A binder for this site on a toxin from Nitrospirota had to cover a patch of nonpolar side chains, contributed mostly by strands and a neighbouring helix, while accommodating the charged groups scattered around it. Burying hydrocarbon is generally favourable, but burying a charge without a partner is costly. Substitutions in a nanobody were examined against this surface, each variant being made from and compared with the best design so far, termed the template. All structures and binding changes came from a model's prediction of each interface, not from measurement.

Toxin sequence: MVVNWDNDKNLQLKKERDITFEQVLIAIETGGLLDILDHPSKEGYPDQVVFLVRVNDYVYAVPTVIKKEEFFLKTIYPSRKYTDLYLPGNRRKKYED

Starting nanobody: QVQLVESGGGSVQAGGSLRLSCAASGNTSGTHVMGWFRQGPGKEREGVASILIKLGITYYTDSVKGRFTISQDNAKNTIYLQMNSLKPEDTAMYFCAGLSLLGLYDQSASSALYWGRGTQVTVSS

Structure prediction before any mutation:
């Protein structure tokens, strides 16, 4: 499998944030990968990048480790900042600041 | 509409070198991986090398490691394939492709979003 994640984290994300790694993977495969950014704290996370992924008209930041020919999805943060940037005029708030 | 234009193919003696170029034009905003594939006589199209745009992470099929180098010039929307120590078995039509993210490592033609027309490389013994 080229893409992997921690199953317990996935269950937590579903319960707490109503989002799963499966949804992120589907979005990546169907044109929802908007950008790939360097991790903001490179010193602590040299192998890590952030995928910006559109799911259901909202943008998520997905810290991802790239090594050993694998993309390991660490977690999923909803991002109001990037939703406003990439989906201007989208007035539906899924999450509070 | 994306257009990929390959150049740099030709005939060369075994042990020689060639450099392929692939210039991309049109709307490439959804493409994060680019790569080179090749198809030899009577064979299926196979992945050769791929690169994750902007981050520069590369991948190579085993048969070309140490001999071929993929690189990019983002200012020109161009990727390159430097081919050294060429062998007769490298003879093929070489295709540039834009790939889905997973195409970086799986080297599968099914990951291609769009293709160039190809450029012929012929290596004589």
């Amino acid at each position: 499998m080229v893409v992997n994640w921690d199953n317990d984290k996935n269950l937590q994300l579903k319960k707490e944030r109503d989002i799963t790694f499966e949804q992120v993977l589907i979005a990546i495969e169907t044109g929802g990968l908007l950008d790939i950014l360097d991790h903001p704290s490179k010193e602590g996370y040299p192998d890590q990048v952030v995928f910006l992924v559109r799911v259901n008209d909202y943008v998520y930041a997905v810290p991802t480790v790239i090594k050993k020919e694998e993309f390991f999805l660490k977690t999923i943060y909803p991002s109001r900042k990037y939703t406003d940037l990439y989906l201007p005029g989208n007035r539906r708030k899924k999450y509070e600041d | 509409q994306v257009q990929l234009v390959e150049s740099g193919g030709g005939s060369v003696q075994a042990g020689g070198s060639l450099r392929l170029s692939c210039a991309a034009s049109g709307n490439t905003s959804g493409t994060h991986v680019m790569g080179w594939f090749r198809q030899g006589p009577g064979k299926e199209r196979e992945g050769v090398a791929s690169i994750l745009i902007k981050l520069g992470i590369t991948y190579y099929t085993d048969s070309v490691k140490g001999r071929f180098t993929i690189s990019q010039d983002n200012a020109k929307n161009t990727i390159y394939l430097q081919m050294n120590s060429l062998k007769p078995e490298d003879t093929a039509m070489y295709f540039c492709a834009g790939l889905s993210l997973l195409g970086l490592y799986d080297q599968s033609a099914s990951s291609a979003l769009y293709w160039g027309r190809g450029t012929q490389v012929t290596v004589s013994s």

Residues are numbered sequentially along each chain, not by an antibody scheme, and all substitutions were in the nanobody.

The first variant, L101V, shortened a CDR3 leucine that lay against toxin I28, L33, F51 and F71. It was predicted to be neutral, and the template stayed unchanged. Valine still reached L33 and F71, suggesting that a smaller aliphatic group could cover the essential part of this patch.

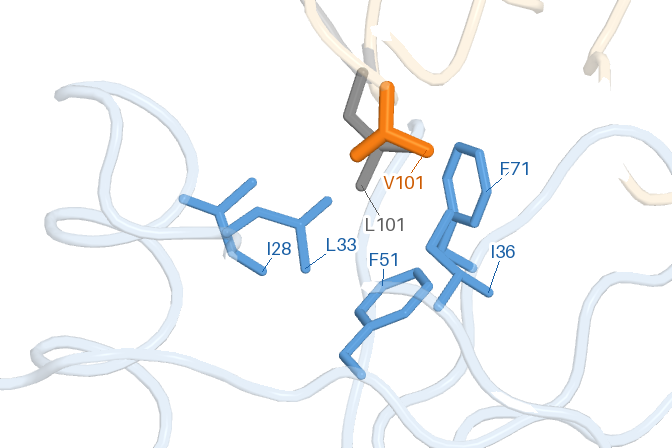
L101V beside toxin I28, L33, F51 and F71, with the old side chain gray, the new one orange and toxin residues blue. In every panel, a dashed line is a polar contact in that particular model; the text counts only contacts that most of the models share.

H32R replaced a CDR1 histidine that touched toxin L33 and I36 and hydrogen-bonded to the L33 backbone. Computed binding fell sharply. No reliable complex emerged, perhaps because a long, charged side chain fitted poorly against these aliphatic residues.

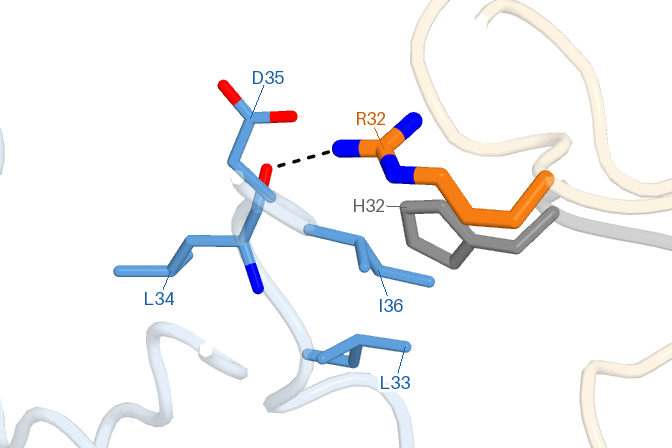
H32R with toxin L33 to I36.

L101Q put an amide in place of the leucine facing toxin I28, L33, F51 and F71. This variant was predicted to bind far worse. Its placement was uncertain, but the patch probably offered a buried amide nothing to replace its hydrogen bonds to water.

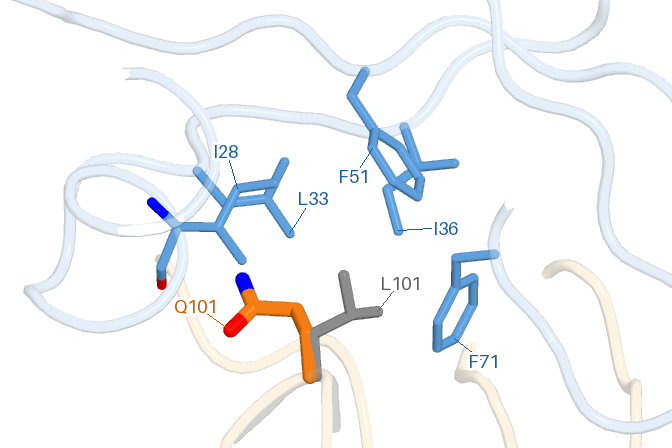
L101Q laid onto the template's pose, near toxin I28, L33, F51 and F71.

Y105A removed a CDR3 ring that contacted toxin V2, I66, E69 and F71. The substitution was predicted to improve binding and entered the template. Alanine touched toxin M1 and E69, while nanobody L102 gained a backbone-to-backbone hydrogen bond with M1. Nanobody Y59 moved from toxin E69 to K68, hydrogen-bonding to its backbone. The tyrosine's bulk may have obstructed this arrangement.

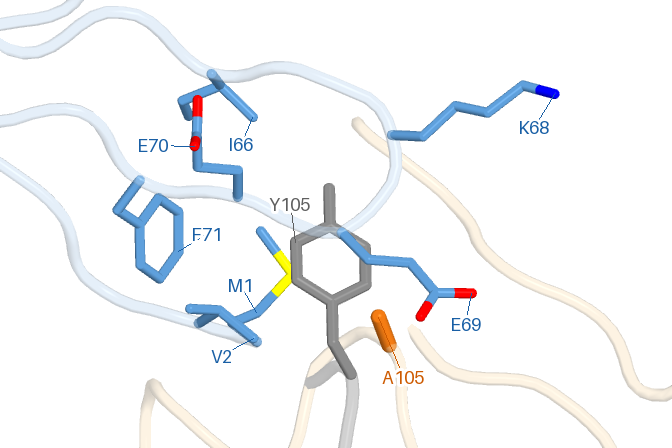
Y105A among toxin M1, V2, I66, E69 and F71.

L102F+A105P altered both the leucine, which bonded to the toxin M1 backbone and touched V3, E29 and F71, and the alanine beside M1 and E69. The pair was predicted to be strongly deleterious. The model found no dependable binding arrangement; either the ring's bulk or proline's backbone constraint could have been responsible.

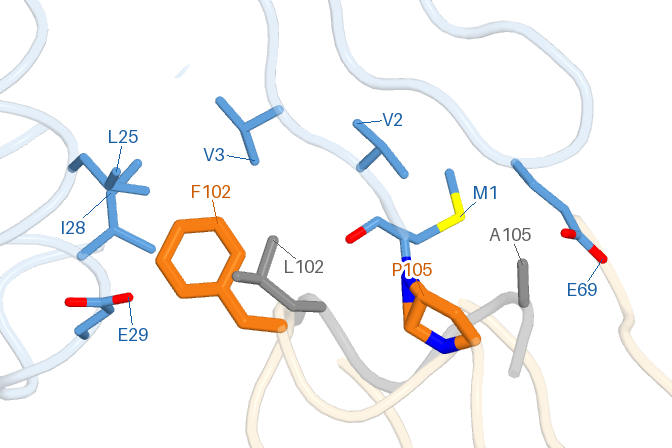
L102F+A105P near toxin M1, V3, E29 and E69.

L102R+A105Q made the same two positions polar, again at the contacts with toxin M1, V3, E29, E69 and F71. Computed binding went down. Arginine formed a salt bridge with toxin E29, and glutamine bonded to the backbone of toxin K67 and E70, but the backbone hydrogen bonds made by nanobody residues 59 and 102 disappeared. The new polar contacts apparently did not repay these losses, although the two substitutions could not be separated.

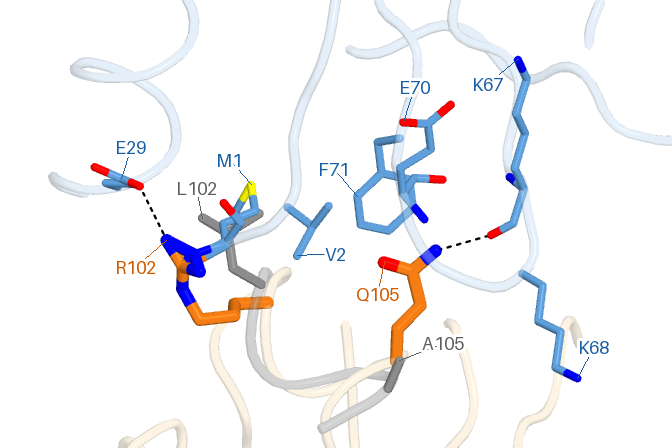
L102R+A105Q with toxin M1, E29, K67, E70 and F71.

L55V trimmed a CDR2 leucine resting on toxin I36 and V49. The variant was expected to be a stronger binder and became the template. Valine kept both contacts, while nanobody L102 lost those with toxin V3 and E29, so the contacts did not explain the gain.

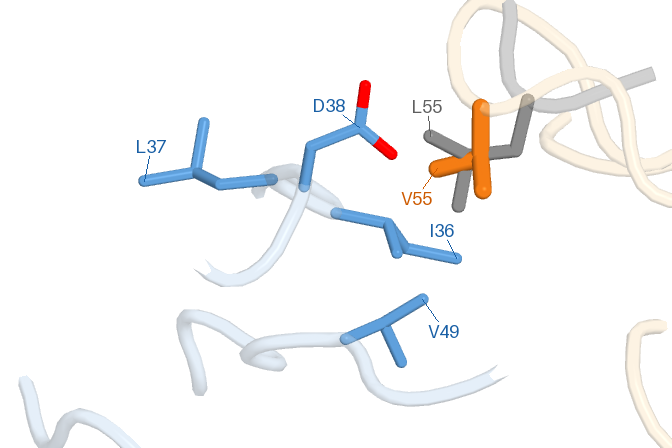
L55V beside toxin I36 and V49.

L102M exchanged the leucine that now touched toxin F71 and bonded to the M1 backbone. Predicted binding was essentially unchanged, and leucine was retained. Methionine preserved both interactions and also lay against toxin M1 and V3, consistent with tolerance for a flexible nonpolar chain.

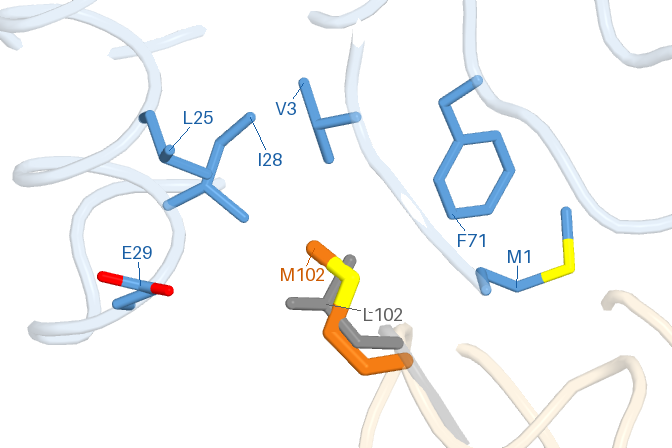
L102M with toxin M1, V3 and F71.

L104M made the same exchange at a leucine touching toxin M1 and F71. It was predicted to be neutral and was not adopted. Methionine met the same partners, presumably providing equivalent cover.

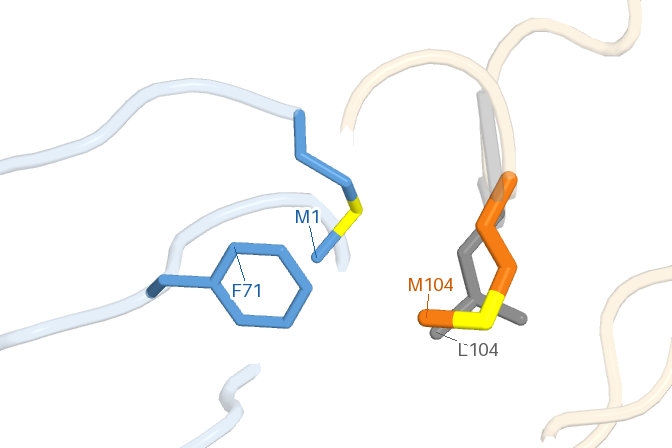
L104M against toxin M1 and F71.

H32V removed the imidazole that bonded to the toxin L33 backbone and contacted L33 and I36. This was predicted to impair binding. Valine touched both residues but lacked the hydrogen bond, and probably offered too little surface to compensate.

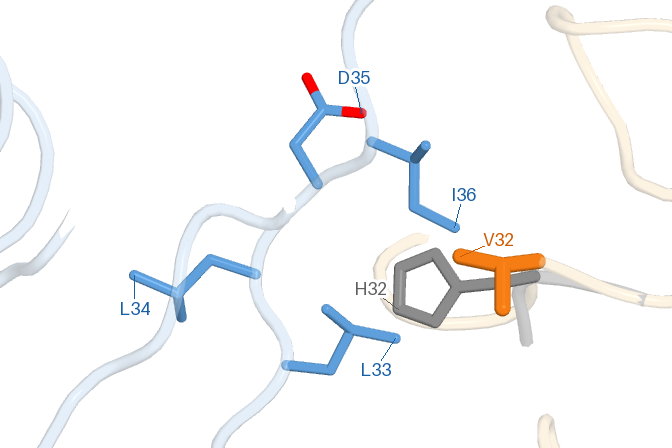
H32V beside toxin L33 and I36.

L101F enlarged the leucine then lying against toxin L33, F51 and F71. A much weaker binder was expected. The ring reached toxin M1 and I28 but no longer F51, and the nanobody lost both the L102 backbone bond to M1 and the V55 contact with toxin V49. Phenylalanine seemed too large to fit without disturbing its neighbours.

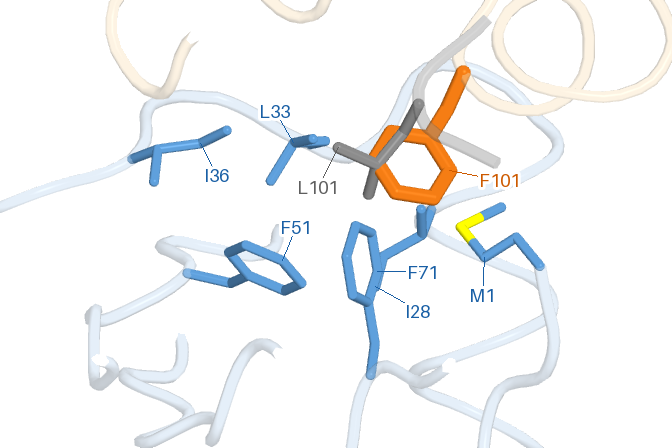
L101F among toxin M1, I28, L33, F51 and F71.

I57Y changed a CDR2 isoleucine adjoining toxin D47 and I66. Computed binding hardly moved, so isoleucine stayed. Tyrosine kept both contacts and added a hydrogen bond to the toxin P46 backbone, which may have been worth little more than the bonds to water it replaced.

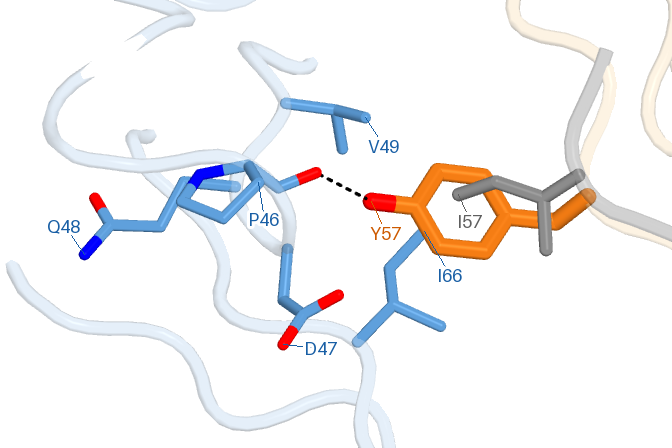
I57Y with toxin P46, D47 and I66.

K54Y replaced a CDR2 lysine that formed a salt bridge with toxin D35. The variant was predicted to bind much worse. Tyrosine made no persistent contact with the toxin, so a charge pair had apparently been surrendered for nothing in return.

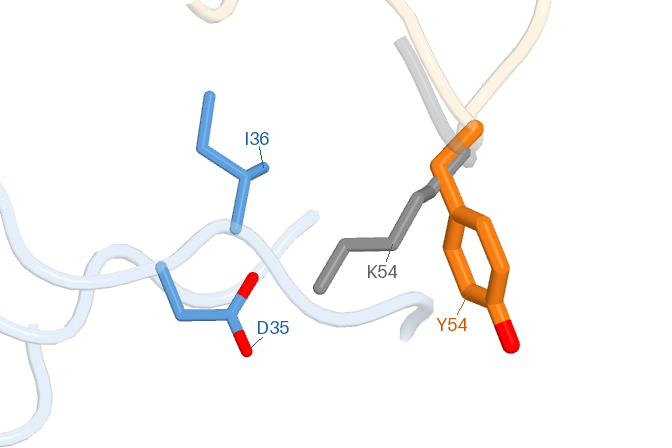
K54Y near toxin D35 and I36.

L52Q introduced an amide where a CDR2 leucine contacted toxin I36. Computed binding dropped steeply. The complex could not be modelled with confidence, suggesting that this modest contact needed to remain nonpolar.

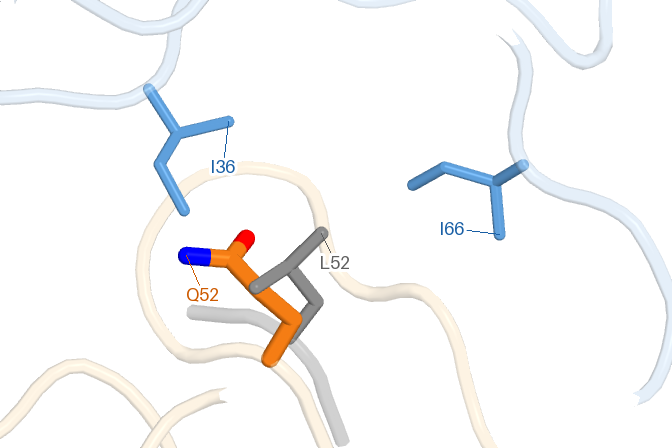
L52Q near toxin I36 and I66.

L101N placed a short amide at the leucine facing toxin L33, F51 and F71. It was predicted to impair binding severely. As with glutamine, no trustworthy pose resulted; since asparagine is close to leucine in size, polarity was the likelier cause.

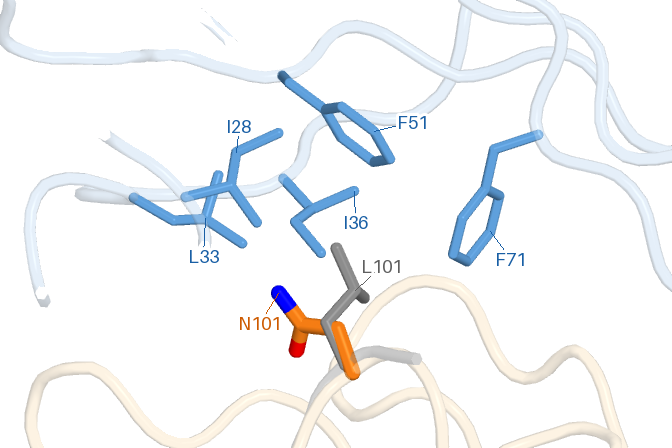
L101N superimposed on the template's pose, near toxin L33, F51 and F71.

H32F+K54H changed both the histidine on toxin L33 and I36 and the lysine paired with toxin D35. The combination was predicted to be neutral and was not carried forward. Phenylalanine lost the hydrogen bond but spread across toxin L33, L34, D35 and I36, whereas H54 found no stable partner. Broader packing may have offset the missing salt bridge, though neither substitution was tested alone.

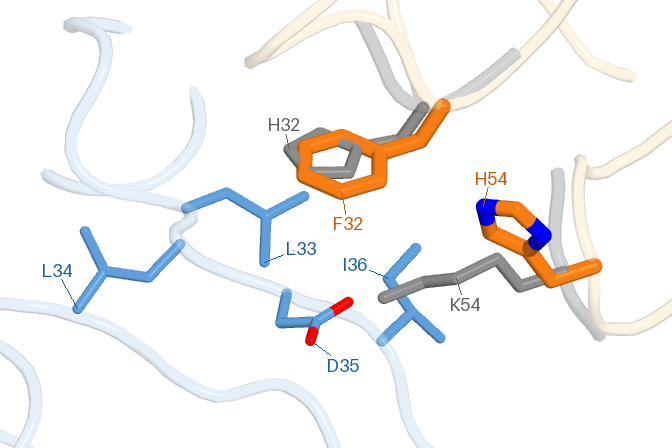
H32F+K54H along toxin L33 to I36.

H32F+S100P combined replacement of that histidine, at toxin L33 and I36, with a change to a CDR3 serine that made no lasting toxin contact. This variant was predicted to bind better and became the template. Phenylalanine again spanned toxin L33 to I36, and nanobody L102 regained toxin V3 and E29. Proline made no steady contact but may have stiffened the loop; the benefit could not be assigned to either substitution.

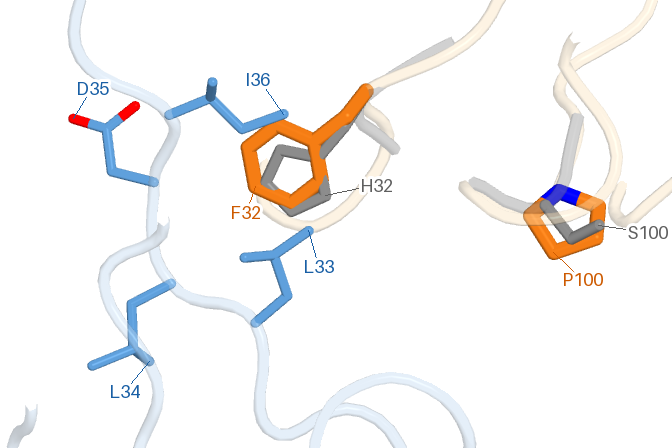
H32F+S100P with toxin L33 to I36.

F32W+L102V enlarged the ring on toxin L33 to I36 and shortened the leucine that bonded to the M1 backbone and touched V3, E29 and F71. Together they were predicted to be highly deleterious. Tryptophan kept the ring's contacts, but valine only grazed toxin M1 and F71, and nanobody L101 and L104 lost toxin L33 and F71, respectively. CDR3 appeared to have loosened, whether through the shorter side chain, the larger ring or both.

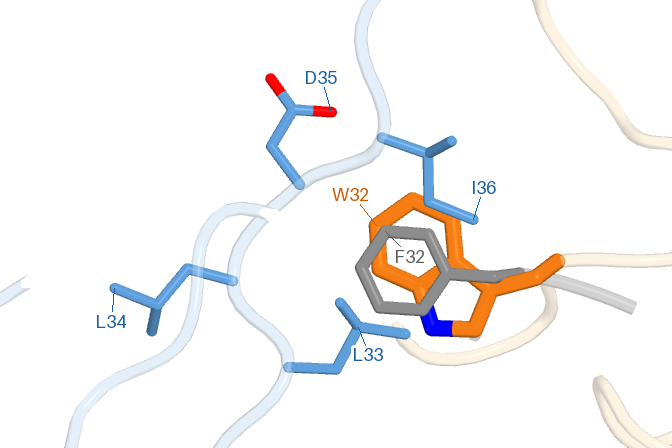
F32W along toxin L33 to I36.

The best design thus carried H32F+L55V+S100P+Y105A. Its interface was modelled confidently, and it was predicted to bind far better than the starting nanobody.

Final nanobody: QVQLVESGGGSVQAGGSLRLSCAASGNTSGTFVMGWFRQGPGKEREGVASILIKVGITYYTDSVKGRFTISQDNAKNTIYLQMNSLKPEDTAMYFCAGLPLLGLADQSASSALYWGRGTQVTVSS

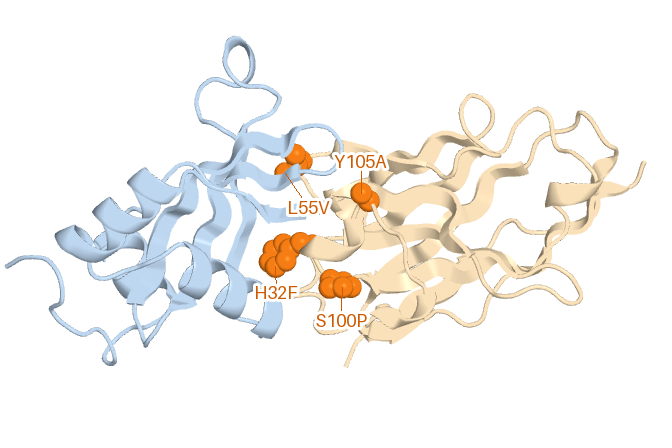
The final complex, with the toxin pale blue, the nanobody pale orange and the side chains that differ from the start as orange spheres.

Overall, the predictions favoured nonpolar side chains of closely matched size. In CDR3, this meant leucine or valine at nanobody position 101, over toxin L33 and F71, and leucine or methionine at 102 and 104, beside toxin M1 and F71. Alanine at 105 appeared to leave room for the backbone hydrogen bonds from nanobody L102 to toxin M1 and from nanobody Y59 to toxin K68.

Along the toxin stretch from L33 to I36, the preferred nanobody had phenylalanine at 32, accompanied by proline at 100, with leucine at 52 against I36 and lysine at 54 paired with D35. Valine was favoured at nanobody position 55, against toxin V49, and 57 accepted isoleucine or tyrosine. The predictions argued against amides at 52 or 101, phenylalanine at 101, arginine or valine at 32, tyrosine at 54 or 105, and new polar contacts gained at the expense of existing packing and backbone bonds.